Mutating a nanobody against the bacterial toxin RelE

The target, the addiction module toxin RelE: MRVFVNKQFRRFSNENAISDDSLCKAVHEISIGLIHANLGGGIYKQRIARKGQGKSGGFRTIIFFKAHKTAFFILGFAKNAQDNLERNEVAGLKDLAGRMLSYDEKIIAIAVKDGALEEISCEQDVS

The starting nanobody: QVQLVESGGGLVQAGGSLRLSCAASGITLSSYRVAWYRQDPGKQRALVARIGTEGTIYYDDSVKGRFTISRDNAKNTVHLQMNSLKPEDTAVYYCNAYDLLRNLEYWGQGTQVTVSS

Structure prediction before any mutation:
């Protein structure tokens, strides 16, 4: 299982001191069916614990996930009110997920080389 | 060049009303989540009301039933009707436009609302 962040999400995770280990844990939770919300089309909304606050007080993330293949972290939110997605926003995300979850290795390699995507290492949880 | 310009703030007695307006140039507000935030001295901006691209509306509990957010797409504006004003509503109010998918966010300069007893 390969795990990626886009530029926007990396900026969010850095600003909020979210470790790659926390991101790997969120992908593992999806892979074993511990899902906060399934939006359809391979799109998941998962919570990430904030230090000292547990999951209910933490961050919310949008992840494009295809079992046994890829996960992409796309968006993050620090406030619950901002993660209420509207129908047209979900439709836009589904269109993007349809393209990204279909990326072959060549497209992924170009996106990583160009800095649009960054691969993260998840040793324990992504099998 | 994108600008959001707030207007309609001022001084009003408790129980009175104000109508804030946010006029945009350089973007089409109908494609953005538009929100009103308030800022008290020395505090972070707090969400007061938001209207989504499909008309979904959020209000902070402190303003429900008193404030109404609305769009006027023909004039590229968003309004906040503020009724039954209380001294606690005194703050600087900011317009915010946010496109979630493109991660584009814009802020106005703010308008002062002062509610006297």
């Amino acid at each position: 299982m390969r795990v990626f962040v886009n530029k926007q999400f990396r900026r969010f995770s850095n600003e909020n001191a979210i470790s790659d280990d926390s991101l790997c844990k969120a992908v593992h939770e999806i892979s074993i069916g511990l899902i906060h919300a399934n939006l359809g089309g391979g799109i998941y909304k998962q919570r990430i614990a904030r230090k000292g606050q547990g999951k209910s007080g933490g961050f919310r993330t949008i992840i494009f996930f295809k079992a046994h293949k890829t996960a992409f972290f796309i968006l993050g939110f620090a406030k619950n009110a901002q993660d209420n997605l509207e129908r047209n926003e979900v439709a836009g995300l589904k269109d993007l997920a349809g393209r990204m979850l279909s990326y072959d290795e060549k497209i992924i390699a170009i996106a990583v080389k160009d800095g649009a995507l960054e691969e993260i290492s998840c040793e324990q949880d992504v099998s | 060049q994108v600008q959001l310009v707030e207007s309609g703030g001022g001084l009003v007695q408790a129980g009175g009303s104000l109508r804030l307006s946010c006029a945009a140039s350089g973007i089409t507000l109908s494609s953005y989540r538009v929100a009103w935030y308030r800022q008290d001295p020395g505090k972070q901006r707090a969400l007061v009301a938001r209207i989504g691209t499909e008309g979904t509306i959020y209000y902070d509990d402190s303003v429900k039933g008193r404030f109404t957010i609305s769009r006027d797409n023909a004039k590229n504006t968003v309004h906040l009707q503020m009724n039954s004003l209380k001294p606690e509503d005194t703050a600087v109010y900011y317009c915010n436009a946010y496109d979630l998918l493109r991660n584009l966010e814009y802020w106005g300069q703010g308008t002062q609302v002062t509610v006297s007893s």

The site on RelE includes a helix bearing Q8, the strand residue L75, and a stretch from A81 to L96 in which an exposed loop around E86 leads into another helix. The structures are all computed, and the effect of each mutation is inferred from those models rather than measured. Numbering runs straight along each chain, with no antibody scheme.

At the start, the nanobody's CDR1 residue R33 forms a salt bridge with RelE E89, while T53, E54 and T56 in CDR2 hydrogen bond to RelE E86. In CDR3, L100 rests against the target's L75, F77, L85 and E89, L101 against L93, and N103 against Q8. Each design is compared with the parent sequence, meaning the best one found up to that point.

Design 1 applies L101V to the starting sequence, and it is predicted to favor binding. The CDR3 leucine touches RelE L93, whereas valine sits against E89 and G92, and the nanobody's L100 takes up the contact with L93. Glycine leaves a flat patch on a helix, so a shorter side chain may let the loop settle closer. V101 is carried forward.

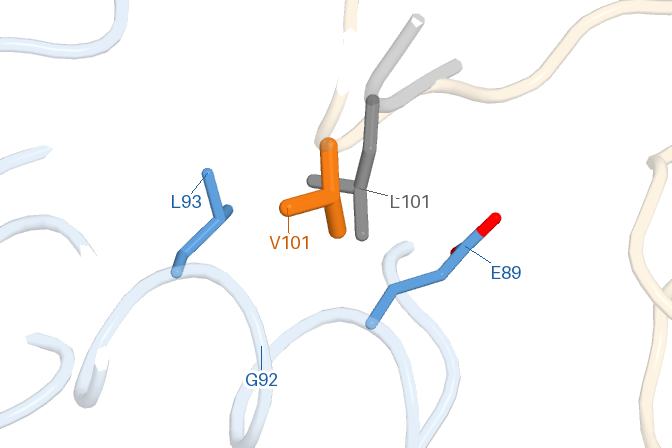
L101V beside RelE E89, G92 and L93, with the old side chain in gray, the new one in orange and target residues in blue. Each close-up shows one of several predicted models, with close polar atoms joined by dashes; the description keeps to bonds found in a majority of the models.

Design 2 combines G52A in CDR2 with N103R in CDR3, which produces much looser predicted binding than the parent sequence. There, G52 just grazes RelE E86 and N103 lies against Q8. The mutant has no reliable modelled pose, so there are no new contacts to inspect. A methyl group could crowd the E86 loop, or the long, charged arginine could fit poorly near Q8, but this pair cannot tell us which. Neither is kept.

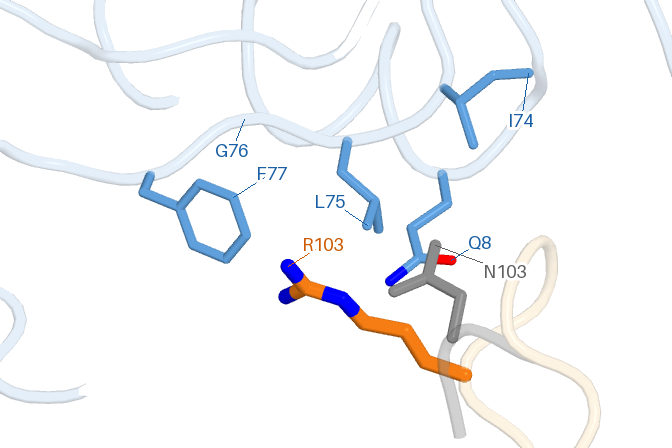
N103R with RelE Q8, I74, L75, G76 and F77.

Design 3 makes Y98H and N103D, both in CDR3, and basically pushes predicted binding upward. Y98 has only a marginal contact with RelE L75, while histidine hydrogen bonds to Q8. D103 keeps the asparagine's contact with Q8 and adds hydrogen bonds to the backbone of K7 and Q8, plausibly because a carboxylate suits the free NH groups at the start of a helix. The nanobody's L100 also gains a backbone hydrogen bond to Q8, though it leaves L85 and L93. The credit cannot be divided between the mutations, and both join the parent sequence.

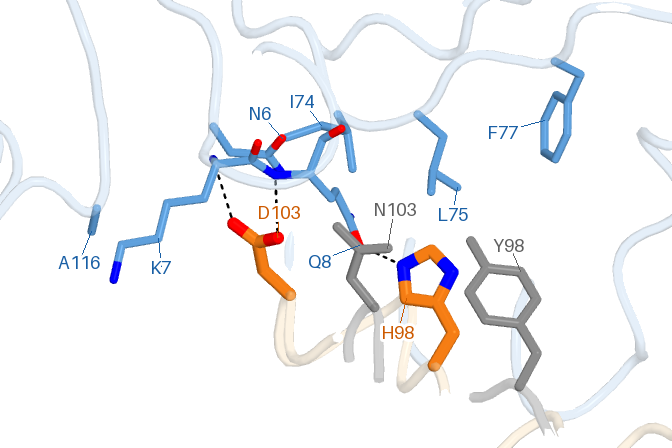
Y98H and N103D near RelE N6, K7, Q8 and L75.

Design 4 is D103W, and one would expect it to bind about as tightly as the parent sequence. The aspartate's hydrogen bonds to the K7 and Q8 backbone disappear, but the indole spreads across RelE N6, Q8, I74, L96, M100 and L117. Burying that largely hydrophobic surface seems to make up for the lost polar contacts. With no clear gain, D103 stays.

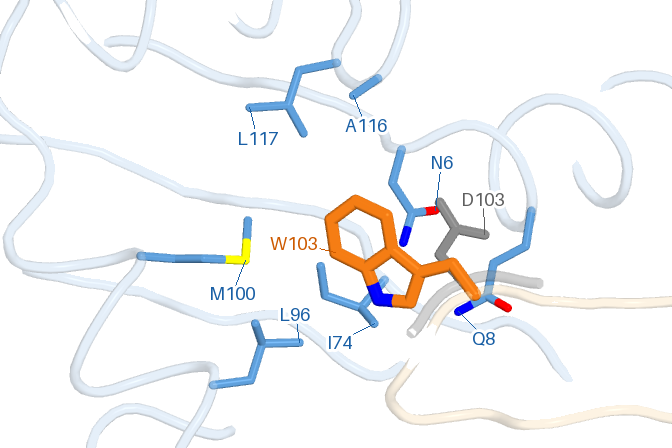
D103W among RelE N6, Q8, I74, L96, M100 and L117.

Design 5, with L100S in CDR3, is seemingly a weaker binder when modelled with the target. Like leucine, serine makes the backbone hydrogen bond to RelE Q8 and touches L75, and the nanobody's R33 and R50 even gain salt bridges to D83. The contacts alone therefore don't explain the drop. My guess is that a small polar side chain covers L75 less well. The parent sequence keeps its leucine.

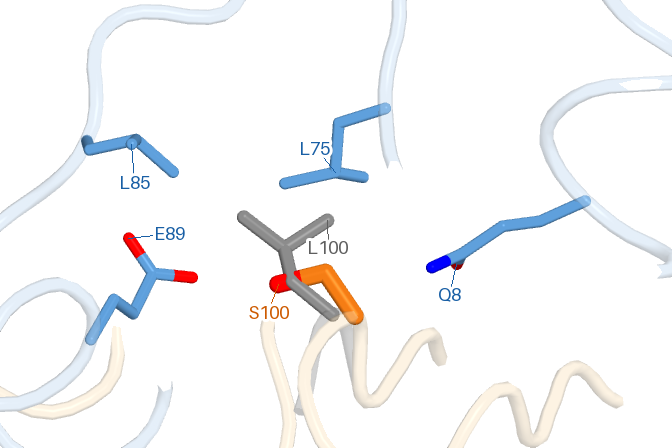
L100S with RelE Q8, L75, L85 and E89.

Design 6 tries L100E, and the prediction is far looser binding than the parent sequence. The leucine's contacts with RelE Q8 and L75 have no counterpart to examine, because the mutant cannot be placed with confidence. Glutamate would bring a charge up against hydrophobic L75 and close to the target's own E89, so the cost of shedding water and charge repulsion are both plausible causes. It is dropped.

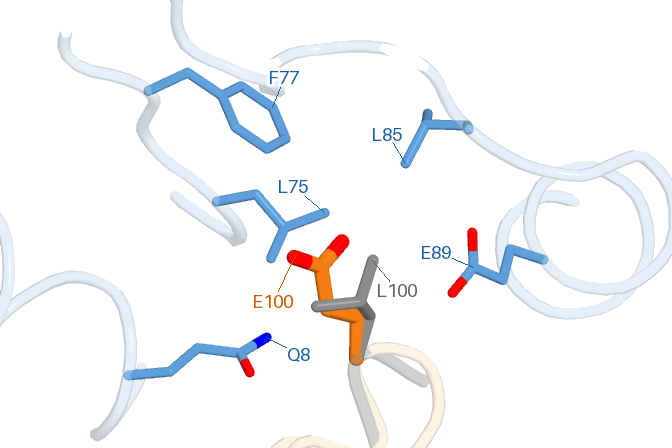
L100E overlaid on the parent's pose, beside RelE Q8, L75, F77, L85 and E89.

Design 7 applies G52P to the parent sequence and strongly disfavors binding in the model. Glycine hardly contacts RelE E86, yet proline leaves no trustworthy complex. Position 52 comes just before the CDR2 residues that hydrogen bond to E86, and proline both restricts the backbone and removes its NH, so it may distort that segment. G52 is retained.

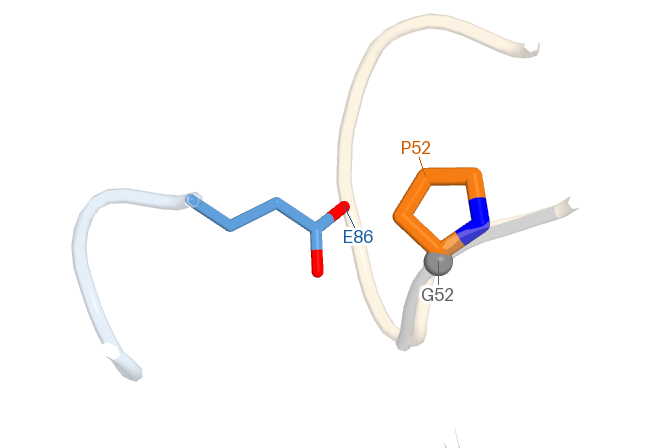
G52P overlaid on the parent's pose, next to RelE E86.

Design 8, V101F, produces much looser predicted binding. The valine now lies against RelE G92 and L93, and with phenylalanine the model finds no convincing arrangement. Since valine also does better than leucine here, I infer that space against this helix is limited and that extra hydrophobic bulk is a liability. Valine stays.

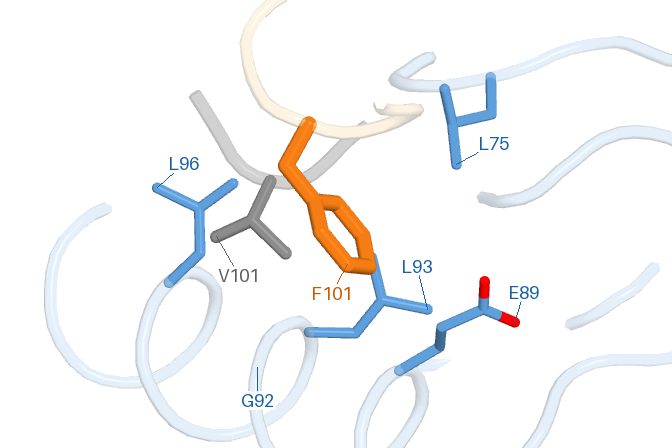
V101F facing RelE L75, E89, G92, L93 and L96.

Design 9 makes E54G in CDR2, which pushes predicted binding downward. Glycine preserves the backbone hydrogen bond to RelE E86, but gives up the glutamate's packing against E86 and N88 and its hydrogen bond to the N88 backbone. The nanobody's T56 also stops hydrogen bonding to E86. That suggests E54 helps hold the surrounding loop in position as well as making its own contacts, and it remains in the parent sequence.

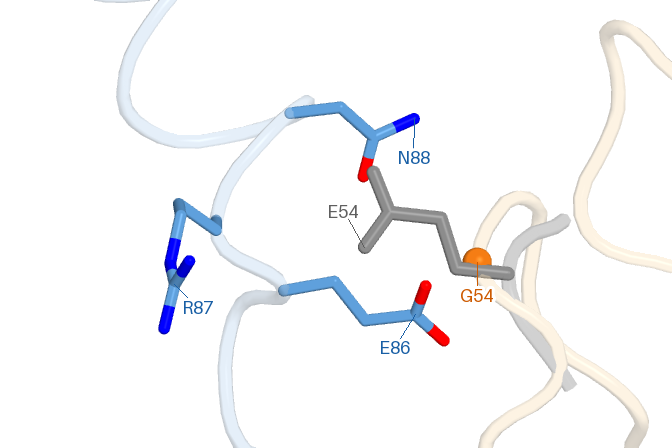
E54G alongside RelE E86, R87 and N88.

Design 10 pairs G55K in CDR2 with the reversion H98Y, and one would expect it to bind far more weakly than the parent sequence. Lysine, like glycine, only brushes RelE E86 and forms no salt bridge. Tyrosine loses the histidine's hydrogen bond to Q8. Elsewhere, the nanobody's L47, T56 and Y58 lose packing against Q82, E86 and A81, respectively. The result fits a useful role for H98, but replacing a loop glycine could hurt too. Both mutations are discarded.

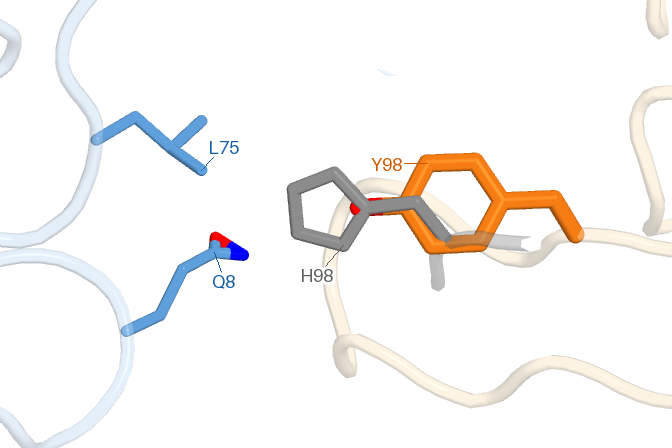
H98Y near RelE Q8 and L75.

Design 11, carrying T53N and G55Y in CDR2, looks like a weaker binder in the modelled complex. Asparagine keeps the backbone hydrogen bond to RelE E86 and the bond to N88, but lacks the threonine's side-chain bond to E86. Tyrosine gets no more from E86 than glycine does. The nanobody's E54 gains a hydrogen bond to the R87 backbone, while L47 loses touch with Q82. Either mutation could be responsible, and neither goes forward.

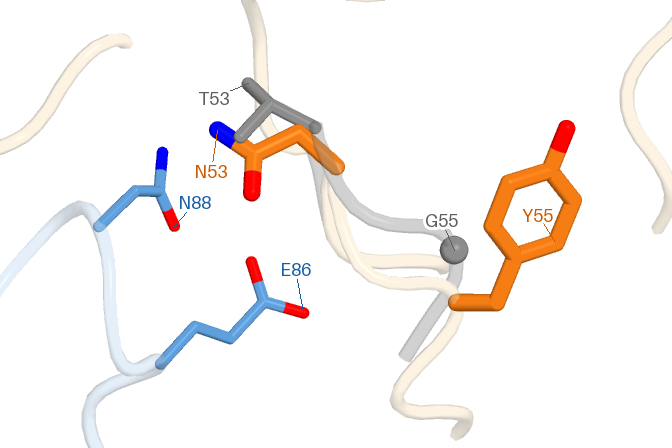
T53N and G55Y beside RelE E86 and N88.

Design 12 is G52F, which comes out as likely to bind far more loosely than the parent sequence. In place of glycine's faint contact with RelE E86, there is no dependable pose at all. With proline giving the same result, the simplest inference is that this position needs glycine's small size, its backbone freedom, or both. The mutation is not kept.

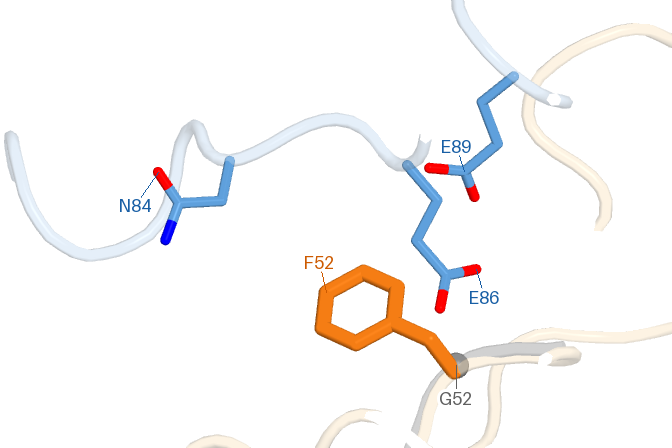
G52F overlaid on the parent's pose, near RelE N84, E86 and E89.

Design 13 applies G52Y and E54Q together, and they are predicted to disfavor binding heavily. The parent has G52 at the edge of RelE E86 and E54 engaging E86 and N88, but the mutant's placement is too uncertain to read. Given G52F, I suspect the tyrosine, though E54Q is not tested alone and cannot be cleared. The parent sequence is unchanged.

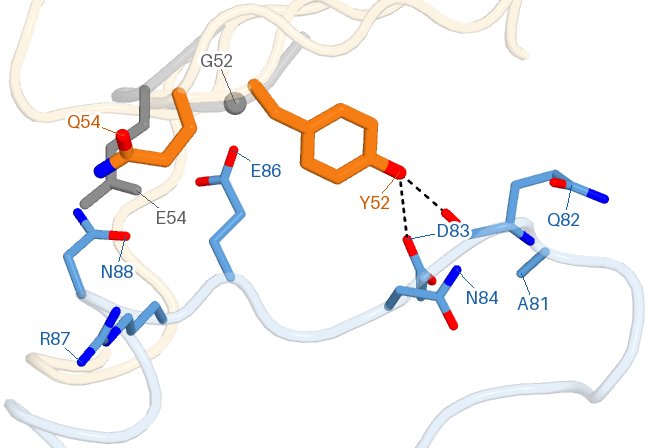
G52Y and E54Q against the RelE segment from A81 to N88, including E86 and R87.

Design 14, L100I, produces tighter predicted binding than the parent sequence. Isoleucine keeps the backbone hydrogen bond to RelE Q8 and the contact with L75, and also lies against E89. The nanobody's H98 gains packing against Q8, while R33 loses its hydrogen bond to the N84 backbone and L47 its contact with Q82. Alongside the serine and glutamate results, this suggests a hydrophobic position where branching near the backbone gives a better fit. I100 joins the parent sequence.

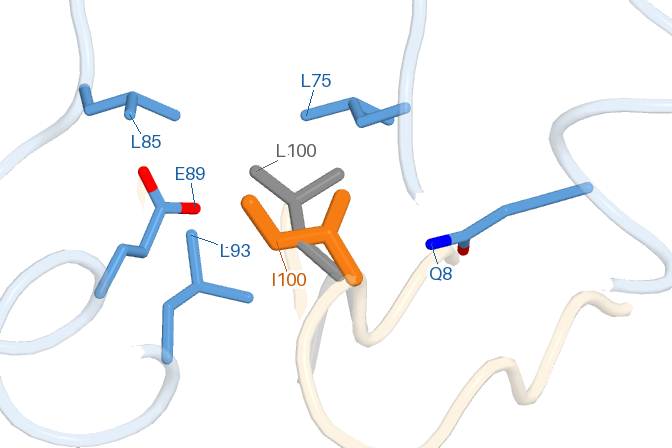
L100I with RelE Q8, L75, L85, E89 and L93.

Design 15 makes Y58L in CDR2 and leaves predicted binding basically where it is. Tyrosine rests against RelE A81 and Q82, while leucine reaches only Q82. The ring and its A81 contact appear to matter little, and Y58 stays.

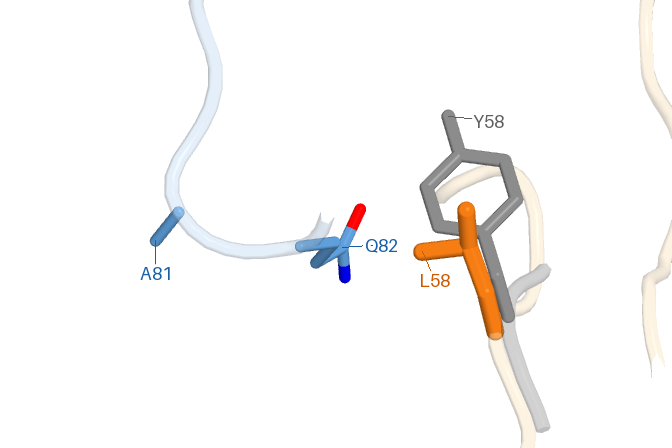
Y58L beside RelE A81 and Q82.

The best overall is design 14, which carries Y98H, L100I, L101V and N103D. It has a confidently modelled interface and is predicted to bind much better than the starting nanobody.

Its sequence: QVQLVESGGGLVQAGGSLRLSCAASGITLSSYRVAWYRQDPGKQRALVARIGTEGTIYYDDSVKGRFTISRDNAKNTVHLQMNSLKPEDTAVYYCNAHDIVRDLEYWGQGTQVTVSS

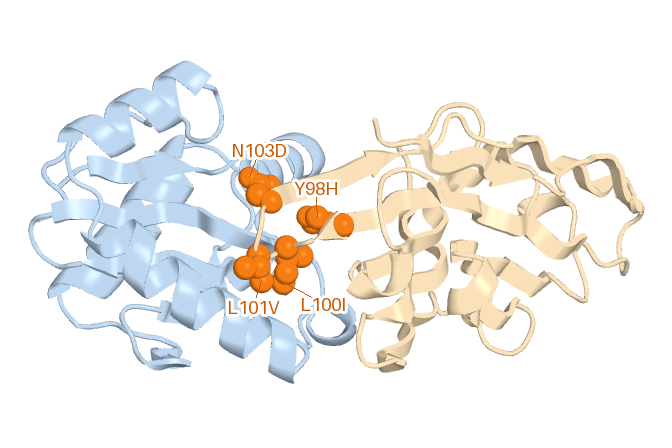
The whole final complex, with RelE in pale blue, the nanobody in pale orange and the side chains that differ from the start as orange spheres.

For this target, the predictions favor a CDR3 that combines hydrogen bonds around RelE Q8 with compact hydrophobic packing. That means isoleucine at nanobody position 100 against L75 and E89, and valine at 101 against G92 and L93. Histidine at 98 and aspartate at 103 are favored as a pair, although tryptophan does about as well at 103. In CDR2, the models favor glycine at 52 and keeping T53, E54, G55 and T56 around RelE E86 and N88, with the caveat that 53 and 55 are changed only alongside other mutations. Position 58 accepts tyrosine or leucine. The nanobody's R33 and E105 form salt bridges with RelE E89 and R11, though their worth is untested.

The predictions argue against proline or bulk at 52, stripping the side chain from 54, a small polar or acidic residue at 100, and a large aromatic at 101.